# Single-Residue Swaps in a Nanobody Facing the Bacterial Toxin RelE

## The site and the starting design

An aspartate stands out on this face of the target because most of its charged neighbors are lysines and arginines. The target is RelE, the toxin of a bacterial toxin–antitoxin pair, and the binder is a nanobody that meets it with all three of its variable loops (CDRs). Numbering is sequential along each chain.

Target, RelE: MSFKIIPTGHFKDQVRSLMRKYPRIRQDLRELDRILRENPYAGVSLGQHAHKLRLGSADMARGKRGGYRVITYVNDGAGKIRLLTIYAKPRKADISDAEIKYILEKEGML

Binder, starting design: QVQLVESGGSLVQPGGSLRLSCAASGRTSSLDTMGWFRQAPGKEREFVAAIELLPGDTNYADSAKGRFTLSRDNTKNTVYLQMNSLKPDDTAVYYCAASEAFGILRSVSDYDYWGQGTQVTVSS

Predicted complex (target, then binder):
């Protein structure tokens, strides 16, 4: 049974913002699709069915740079992976429980 | 709730061209993929082409490659299927479909919303 990968409105807004600096993010999103179809639980668990996934960037330099961070939410019962948000180079602590809850609320999942 | 309305189906001679349109209305902000399926009498509904909003790619069934072009109006929630070099085998009801999911979506079960269909007939 394959999972459907569903971007949230917030995720789509973040991609549009990133495209101004990183126009090849379109190619990187294809890789995200491949990763999640192979393993819906890819990345590090954040609890509450969420994971933080490291995604390489065609536009960023190799080596020390991290690329993007993608936050996913996996609903096993519905066979769905929600793409909650994406950002480049983390500059602060991990996404908070309140932020995850906020995004889920906006998507009608709570 | 999303509504899809197809237009452009017609009778055309072999070798001719048609342009199908599909306009989406309602809560269209949730959609990521729009595409076309077709169903000939006595056959299963089959994939023709789809375009993703993110990352913005198009994919085609083998029967459509090189003859059909799927495009999207960036200012509207409308997709177009330009069909060239039409053959009698292209005769079918063409259905617009839409999904909230992204990725390569080729199965009927991948799509959440469907139009009523538009008839394309290729005959001498």
């Amino acid at each position: 049974m394959s999972f459907k990968i569903i971007p949230t409105g917030h995720f789509k807004d973040q991609v549009r913002s990133l495209m101004r600096k990183y126009p090849r993010i379109r190619q990187d999103l294809r890789e995200l699709d491949r990763i999640l179809r192979e393993n819906p639980y890819a990345g590090v668990s954040l609890g509450q069915h969420a994971h933080k996934l490291r995604l390489g960037s065609a536009d960023m330099a190799r080596g020390k740079r991290g690329g993007y961070r993608v936050i996913t939410y996996v609903n096993d019962g519905a066979g769905k992976i929600r793409l909650l948000t994406i950002y480049a180079k983390p500059r602060k602590a991990d996404i908070s429980d309140a932020e995850i809850k906020y995004i889920l609320e906006k998507e009608g999942m709570l | 709730q999303v509504q899809l309305v197809e237009s452009g189906g017609s009778l055309v001679q072999p070798g001719g061209s048609l342009r199908l349109s599909c306009a989406a209305s309602g809560r269209t902000s949730s959609l990521d993929t729009m595409g076309w399926f077709r169903q000939a009498p006595g056959k299963e509904r089959e994939f023709v082409a789809a375009i993703e909003l993110l990352p913005g790619d198009t994919n085609y069934a083998d029967s459509a490659k090189g003859r059909f072009t799927l495009s999207r109006d960036n200012t509207k929630n409308t997709v177009y299927l330009q069909m060239n070099s039409l053959k009698p085998d292209d005769t079918a009801v063409y259905y617009c479909a839409a999904s909230e999911a992204f990725g390569i979506l080729r199965s009927v079960s991948d799509y959440d919303y469907w139009g009523q269909g538009t008839q394309v007939t290729v005959s001498s």

The aspartate is Asp33 of the target, on a helical stretch with Arg26, Leu29, Arg30 and Arg37. Beside it lie the helical residues Lys12, Val15, Arg16 and Met19, and a strand edge formed by Lys4, Ile5, Ile6 and Pro7, with Arg82 and Leu83 close by. The site is therefore mostly basic, with greasy patches between the charges.

In the starting design, binder CDR1 lies near target Lys12 and Pro7. In CDR2, Glu52 and Asp57 form salt bridges with target arginines, while Leu54 and Pro55 pack on the helices. In CDR3, Phe102 pairs backbone to backbone with target Ile5, and Asp112 forms a salt bridge with target Lys4.

Everything reported here about structure and binding comes from computed prediction; nothing has been measured. Each trial is compared with the best design so far, which changes only when a swap is predicted to improve on it.

## The CDR3 tip and the CDR2 loop

Trial 1 is the swap G103E, at the tip of binder CDR3. With G103E, the overall complex is predicted to be much more loosely bound. Gly103 sits lightly against target Arg30, Asp33 and Arg37; with glutamate there, the prediction no longer settles on a reliable placement. A likely reason is that this spot has little tolerance for an added side chain. The starting design stays in place.

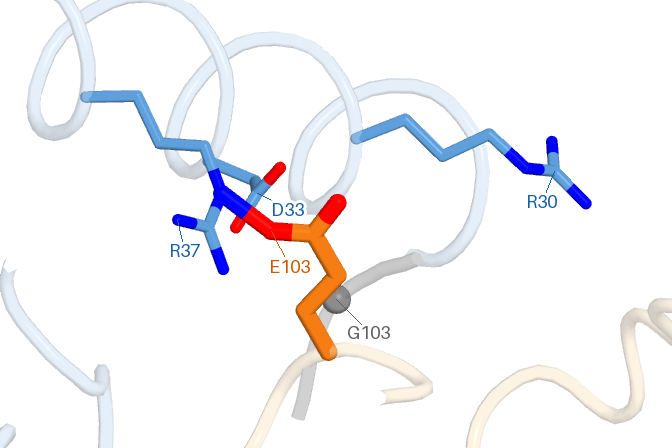
Close-up of G103E, with the old side chain in gray, the new one in orange and the target's Arg30, Asp33 and Arg37 in blue. Dashes in these pictures mark polar contacts in a single prediction; only those that persist from model to model count as bonds in the text.

Trial 2 is the swap L54A, in binder CDR2. Predicted consequence of L54A: severely weakened binding. Leu54 packs on target Lys12 and Val15, whereas the alanine variant has no dependable modelled position. Alanine is much smaller, so the loss of greasy surface probably accounts for some of the drop. The starting design is still the best design so far.

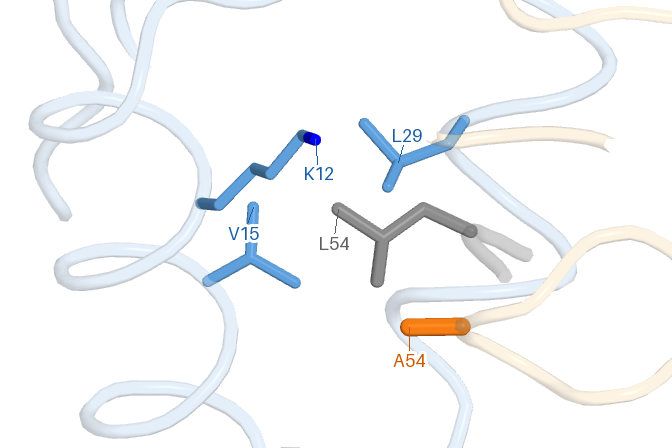
Close-up of L54A beside the target's Lys12, Val15 and Leu29.

Trial 3 is the swap I104S, next to the CDR3 tip. With I104S, the binder is expected to bind about as tightly. Ile104 only grazes target Arg30, Asp33 and Arg37, and Ser104 keeps slight contact with the last two. The backbone hydrogen bond from binder Leu31 to target Lys12 also disappears. The original side chain probably contributes little, since its contacts are so light. The swap is not carried forward.

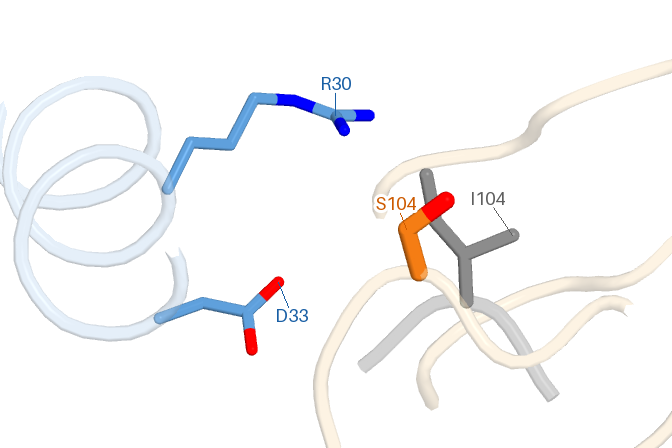
Close-up of I104S beside the target's Arg30 and Asp33.

## CDR3 along the strand edge

Trial 4 is the swap F102M, in binder CDR3. Binding to the target is what is examined for the F102M variant, and the predicted result is a gain over the best design so far. Phe102 packs on target Ile5, Pro7 and Leu83, pairs backbone to backbone with Ile5, and makes a backbone hydrogen bond to Arg37. Met102 keeps all of this except the packing on Leu83. The contacts alone do not explain the gain, though methionine's flexible, greasy chain may suit the patch. F102M becomes the best design so far, and later swaps are added to it.

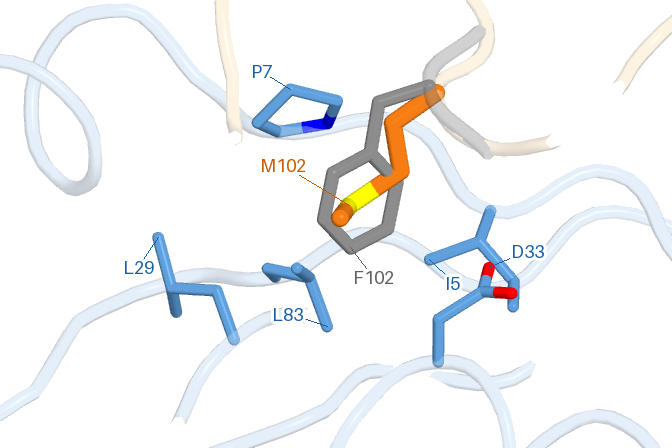
Close-up of F102M beside the target's Ile5, Pro7, Leu29, Asp33 and Leu83.

Trial 5 is the swap L105D, further along CDR3. With L105D, the overall complex is predicted to be more loosely bound. Leu105 lightly touches target Arg37, while Asp105 holds no lasting contact, despite carrying the opposite charge. The backbone hydrogen bond from binder Ser109 to target Lys4 is lost as well. The loss of a bulky greasy side chain is a plausible cause. The F102M design remains the reference.

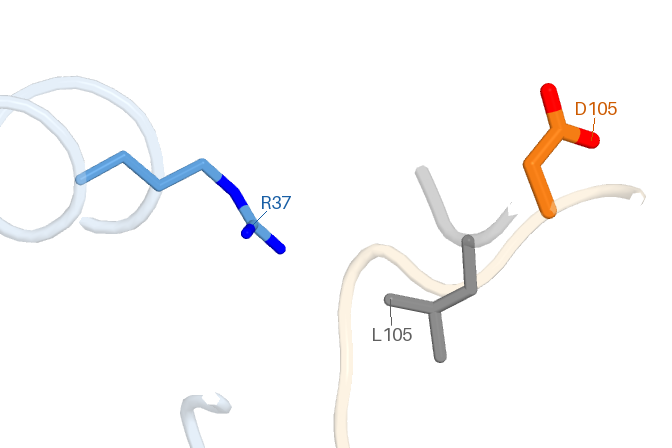
Close-up of L105D beside the target's Arg37.

## CDR1 by Lys12 and CDR3 by Lys4

Trial 6 is the swap L31I, in binder CDR1. Predicted consequence of L31I: preserved binding. Both Leu31 and Ile31 make only slight contact with target Lys12. The two side chains are equally greasy and nearly the same size, which fits the small effect. The best design so far keeps its leucine.

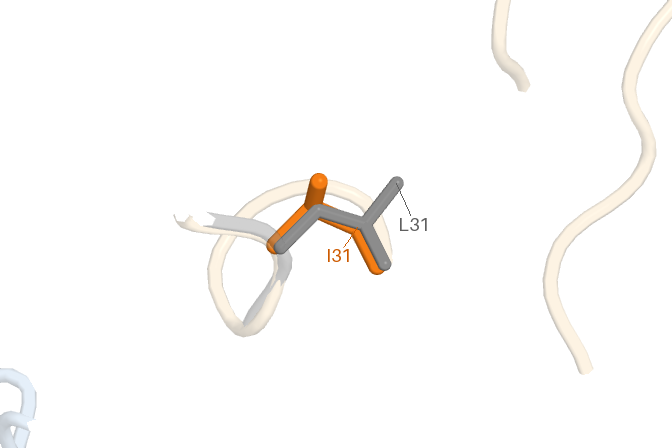
Close-up of L31I, where no target residue lies close enough to be drawn.

Trial 7 is the swap D110V, in the later part of CDR3. With D110V, the binder is expected to bind far less tightly. The backbone of Asp110 makes a hydrogen bond to target Lys4, but the valine variant has no trustworthy modelled placement. Removing a negative charge close to a lysine may contribute. Asp110 is retained.

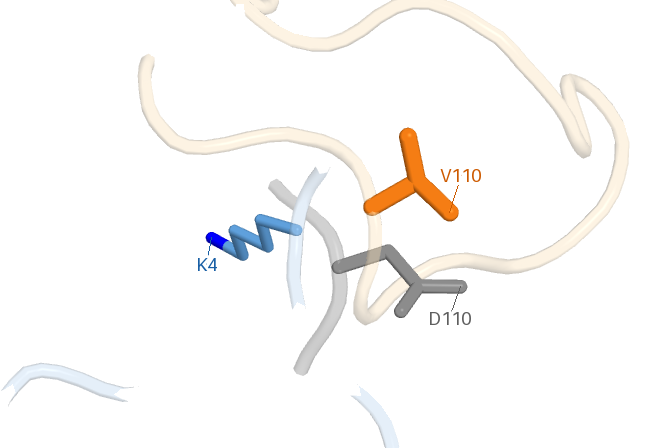
Close-up of D110V beside the target's Lys4.

## The CDR3 tip by Asp33 and Arg37

Trial 8 is the swap L105G, at the position already tested with aspartate. Binding to the target is what is examined for the L105G variant, and the predicted result is a large loss relative to the best design so far. The light touch of Leu105 on target Arg37 vanishes. Binder Asp32 gains a salt bridge with target Lys12, yet this does not rescue the prediction. As with L105D, the missing greasy bulk is a reasonable explanation. Leu105 stays.

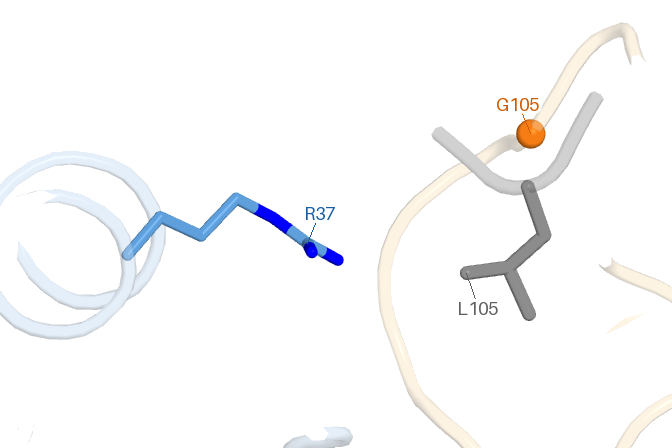
Close-up of L105G beside the target's Arg37.

Trial 9 is the swap G103K, back at the glycine of the tip. With G103K, the overall complex is predicted to be much more loosely bound. Lys103 packs on target Asp33 and Arg37 and forms a salt bridge with Asp33, but it also brings like charge close to Arg37. Around it, binder Met102 trades its packing on Ile5 for Leu83 and loses its backbone hydrogen bond to Arg37, while Ala101 no longer packs on Lys4. The added side chain probably disturbs its neighbors more than its salt bridge helps. Gly103 is kept.

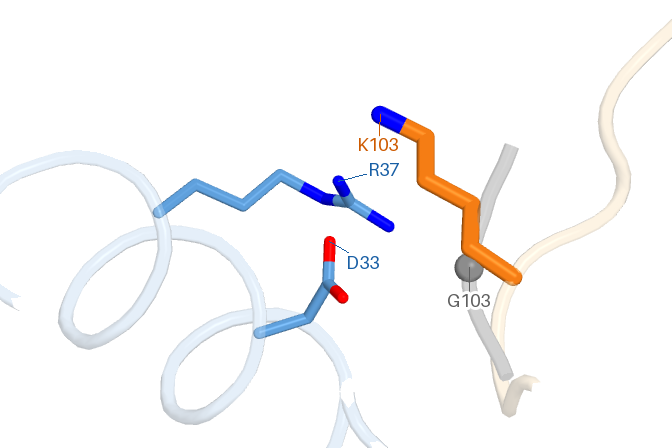
Close-up of G103K beside the target's Asp33 and Arg37.

## Around Lys4 and the CDR3 tip

Trial 10 is the swap S109R, in CDR3 near target Lys4. Predicted consequence of S109R: essentially unchanged binding. The backbone hydrogen bond from Ser109 to Lys4 gives way to a slight contact from Arg109, and binder Glu52 gains a salt bridge with target Arg30. That new pairing may offset the loss, though the contacts do not prove it. The best design so far is unchanged.

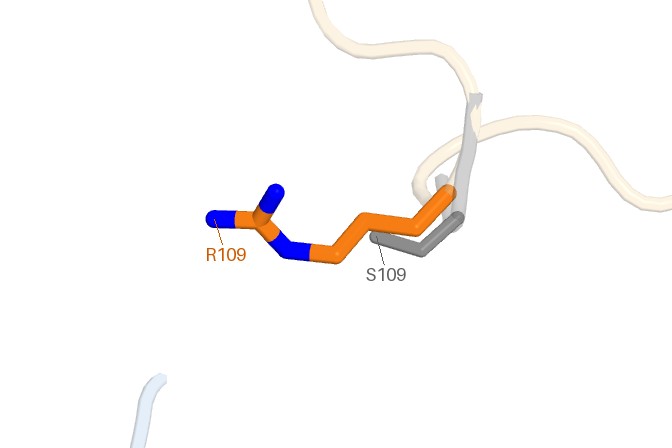
Close-up of S109R, where no target residue lies close enough to be drawn.

Trial 11 is the swap G103S, again at the tip. With G103S, the binder is expected to bind far less tightly. Ser103 gains hydrogen bonds to target Asp33 and Arg37, and binder Met102 now packs on Asp33 and Leu83. In exchange, the backbone hydrogen bonds from Met102 to Arg37 and from Ser109 to Lys4 are lost. Serine is small and uncharged, so charge cannot be the whole problem here; having any side chain at all may be what the tip resists. The glycine stays.

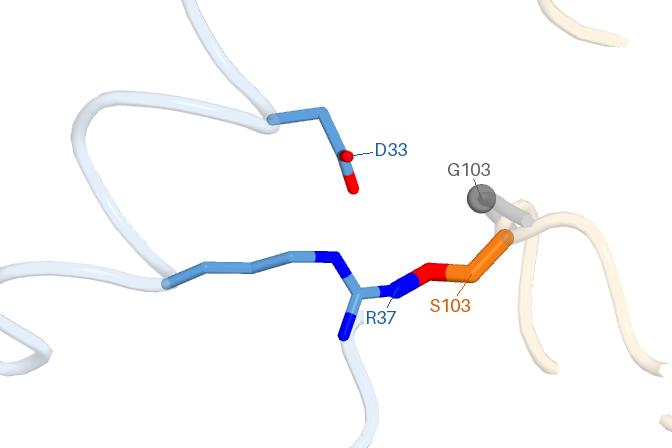
Close-up of G103S beside the target's Asp33 and Arg37.

Trial 12 is the swap Y111R, near the end of CDR3. Binding to the target is what is examined for the Y111R variant, and the predicted result is a large loss relative to the best design so far. Tyr111 and Arg111 both touch target Lys4 only lightly, and the backbone hydrogen bond from Ser109 to Lys4 disappears. S109R loses that same bond without a predicted penalty, so it is a poor explanation. Replacing an aromatic ring with a positive charge near a lysine may matter more. Tyr111 remains.

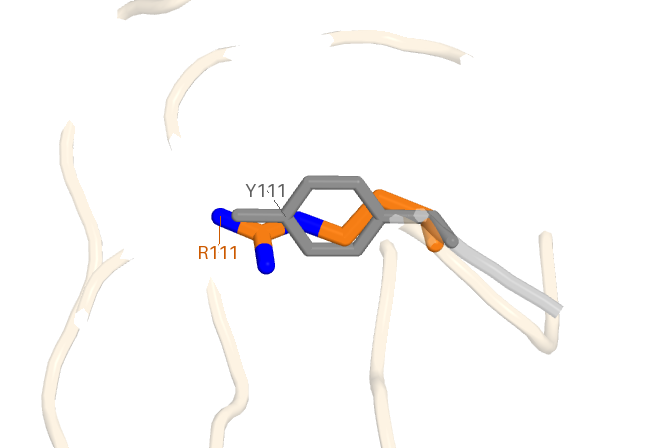
Close-up of Y111R, where no target residue lies close enough to be drawn.

## CDR1 and the start of CDR3

Trial 13 is the swap S29D, in binder CDR1. With S29D, the overall complex is predicted to be about as tightly bound. The backbone hydrogen bond from Ser29 to target Lys12 is replaced by a slight contact, and binder Glu100 now packs on target Ile6. Aspartate's charge is opposite to that of Lys12, but so light a contact probably gains little from it. The design does not change.

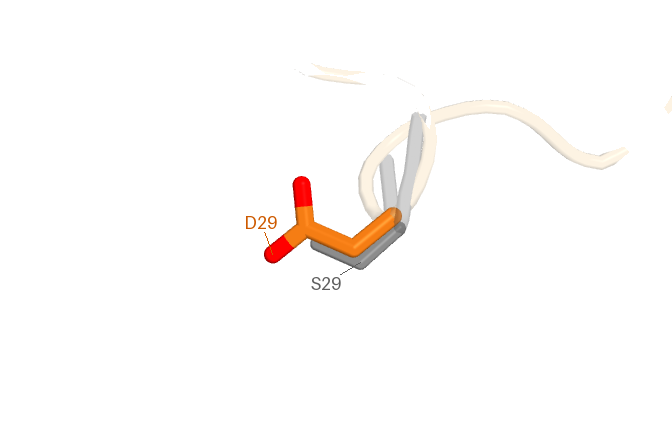
Close-up of S29D, where no target residue lies close enough to be drawn.

Trial 14 is the swap E100D, at the start of CDR3. Predicted consequence of E100D: weakened binding. Glu100 lightly touches target Ile5, Ile6, Pro7 and Arg82; Asp100 reaches only Ile6 and Pro7. The charge is the same, so the shorter side chain is the likely reason. Glu100 is kept.

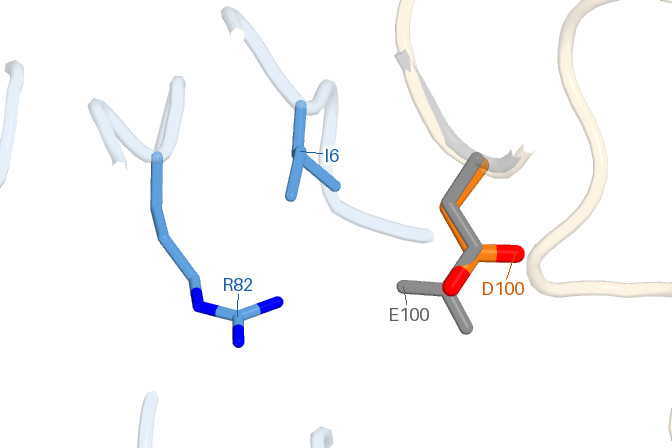
Close-up of E100D beside the target's Ile6 and Arg82.

Trial 15 is the swap D32L, in CDR1. With D32L, the binder is expected to bind less tightly. Both Asp32 and Leu32 pack on target Pro7, so the listed contact does not separate them. What changes is the charge, and losing a negative one on a largely basic site is a plausible cost. Asp32 stays.

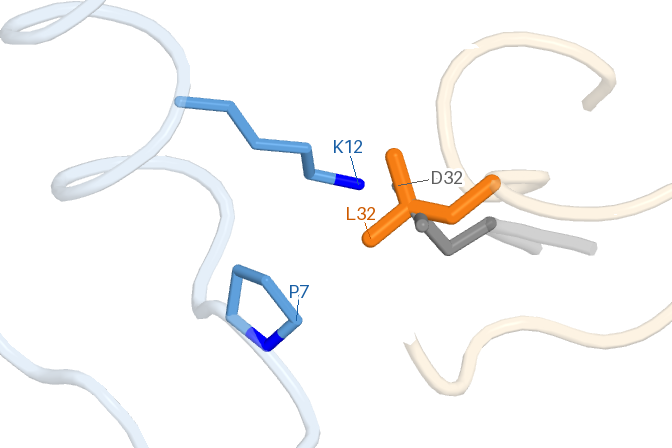
Close-up of D32L beside the target's Pro7 and Lys12.

## The Lys4 edge and the Arg26 helix

Trial 16 is the swap S109K, beside target Lys4. Binding to the target is what is examined for the S109K variant, and the predicted result is near parity with the best design so far. The backbone hydrogen bond to Lys4 is replaced by a glancing contact. Lysine probably extends away from the target, avoiding much repulsion. The serine design is retained.

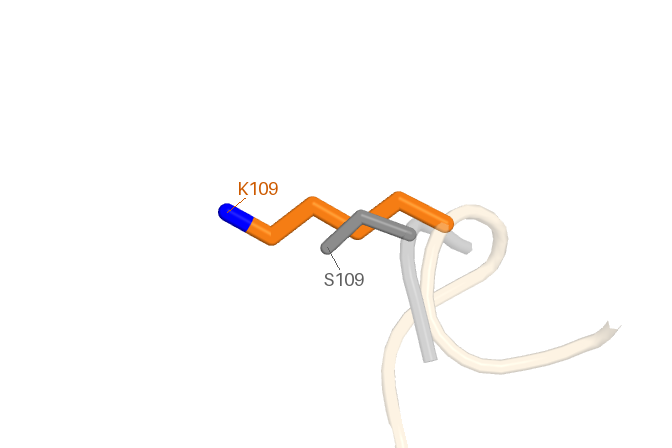
Close-up of S109K, where no target residue lies close enough to be drawn.

Trial 17 is the swap S109N, at the same position. With S109N, the overall complex is predicted to be roughly as tightly bound. Asn109 likewise gives up the backbone hydrogen bond to target Lys4 and keeps only a faint touch. That bond therefore appears to add little by itself. Ser109 stays.

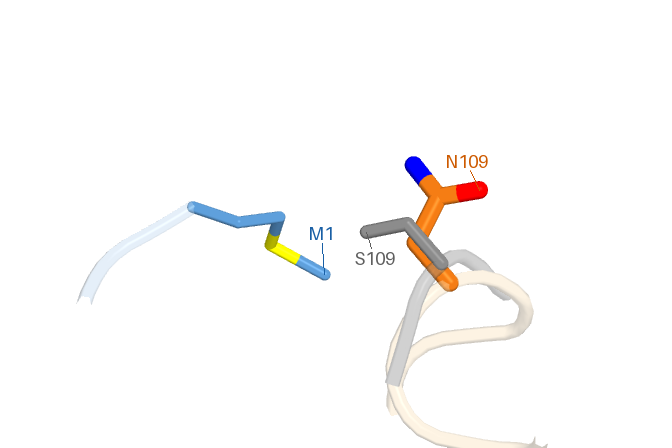
Close-up of S109N beside the target's Met1.

Trial 18 is the swap P55L, in binder CDR2. Predicted consequence of P55L: strengthened binding. Pro55 packs on target Arg26 and Arg30; Leu55 packs on Arg26 and Leu29 and makes a backbone hydrogen bond to Arg26. Neighboring Leu54 also gains packing on target Arg16, while binder Ala101 loses its packing on Lys4. Leucine's larger greasy side chain is a sensible match for Leu29. P55L joins F102M in the best design so far.

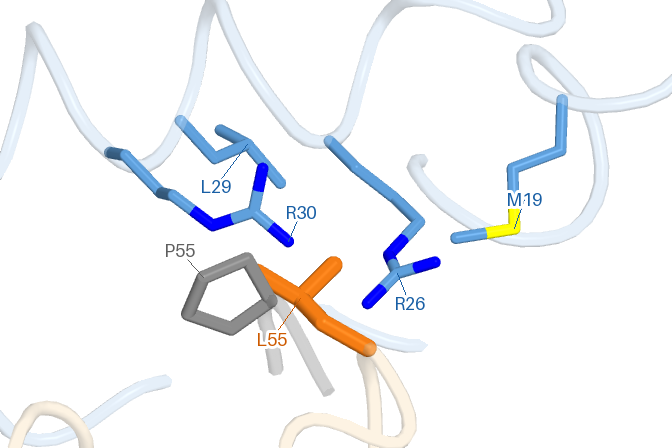
Close-up of P55L beside the target's Met19, Arg26, Leu29 and Arg30.

## The final complex

The overall best is the starting nanobody with F102M/P55L, predicted to bind far better than the start. Its modelled interface carries moderate confidence, and whether it binds in reality is unknown.

Binder, final design: QVQLVESGGSLVQPGGSLRLSCAASGRTSSLDTMGWFRQAPGKEREFVAAIELLLGDTNYADSAKGRFTLSRDNTKNTVYLQMNSLKPDDTAVYYCAASEAMGILRSVSDYDYWGQGTQVTVSS

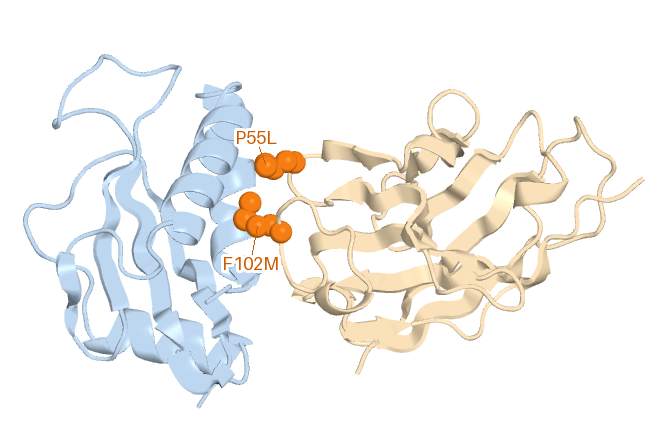
The whole final complex, with the target in pale blue, the binder in pale orange and the swapped side chains F102M and P55L as orange spheres.

## What this site wants from a binder

The predictions favor greasy side chains in CDR2 over the target's helices: leucine at 54, against Lys12, Val15 and Arg16, and leucine rather than proline at 55, against Arg26 and Leu29. In CDR3, they favor methionine over phenylalanine at 102, with its backbone pairing to Ile5 intact, and leucine at 105, where both aspartate and glycine fare worse.

Acidic side chains suit the basic surroundings when they have the right position and length. Glutamate at 100 is favored over the shorter aspartate, and aspartate is favored over leucine at 32 and over valine at 110. In the final model, Asp57 and Asp112 also form salt bridges, with Arg30 and Lys4, though neither position is tested by a swap. Tyrosine at 111 is favored over arginine, for reasons the contacts leave open.

The glycine at 103 is best left alone: glutamate, lysine and serine are all predicted to be much worse there, even when they gain contacts with Asp33 or Arg37. Position 109 accepts arginine, lysine or asparagine with little predicted change, and the single swaps tried at 29, 31 and 104 are similarly neutral. What to avoid, then, is trimming the greasy contacts, removing well-placed negative charge, or adding a side chain at the CDR3 tip merely to reach one more partner.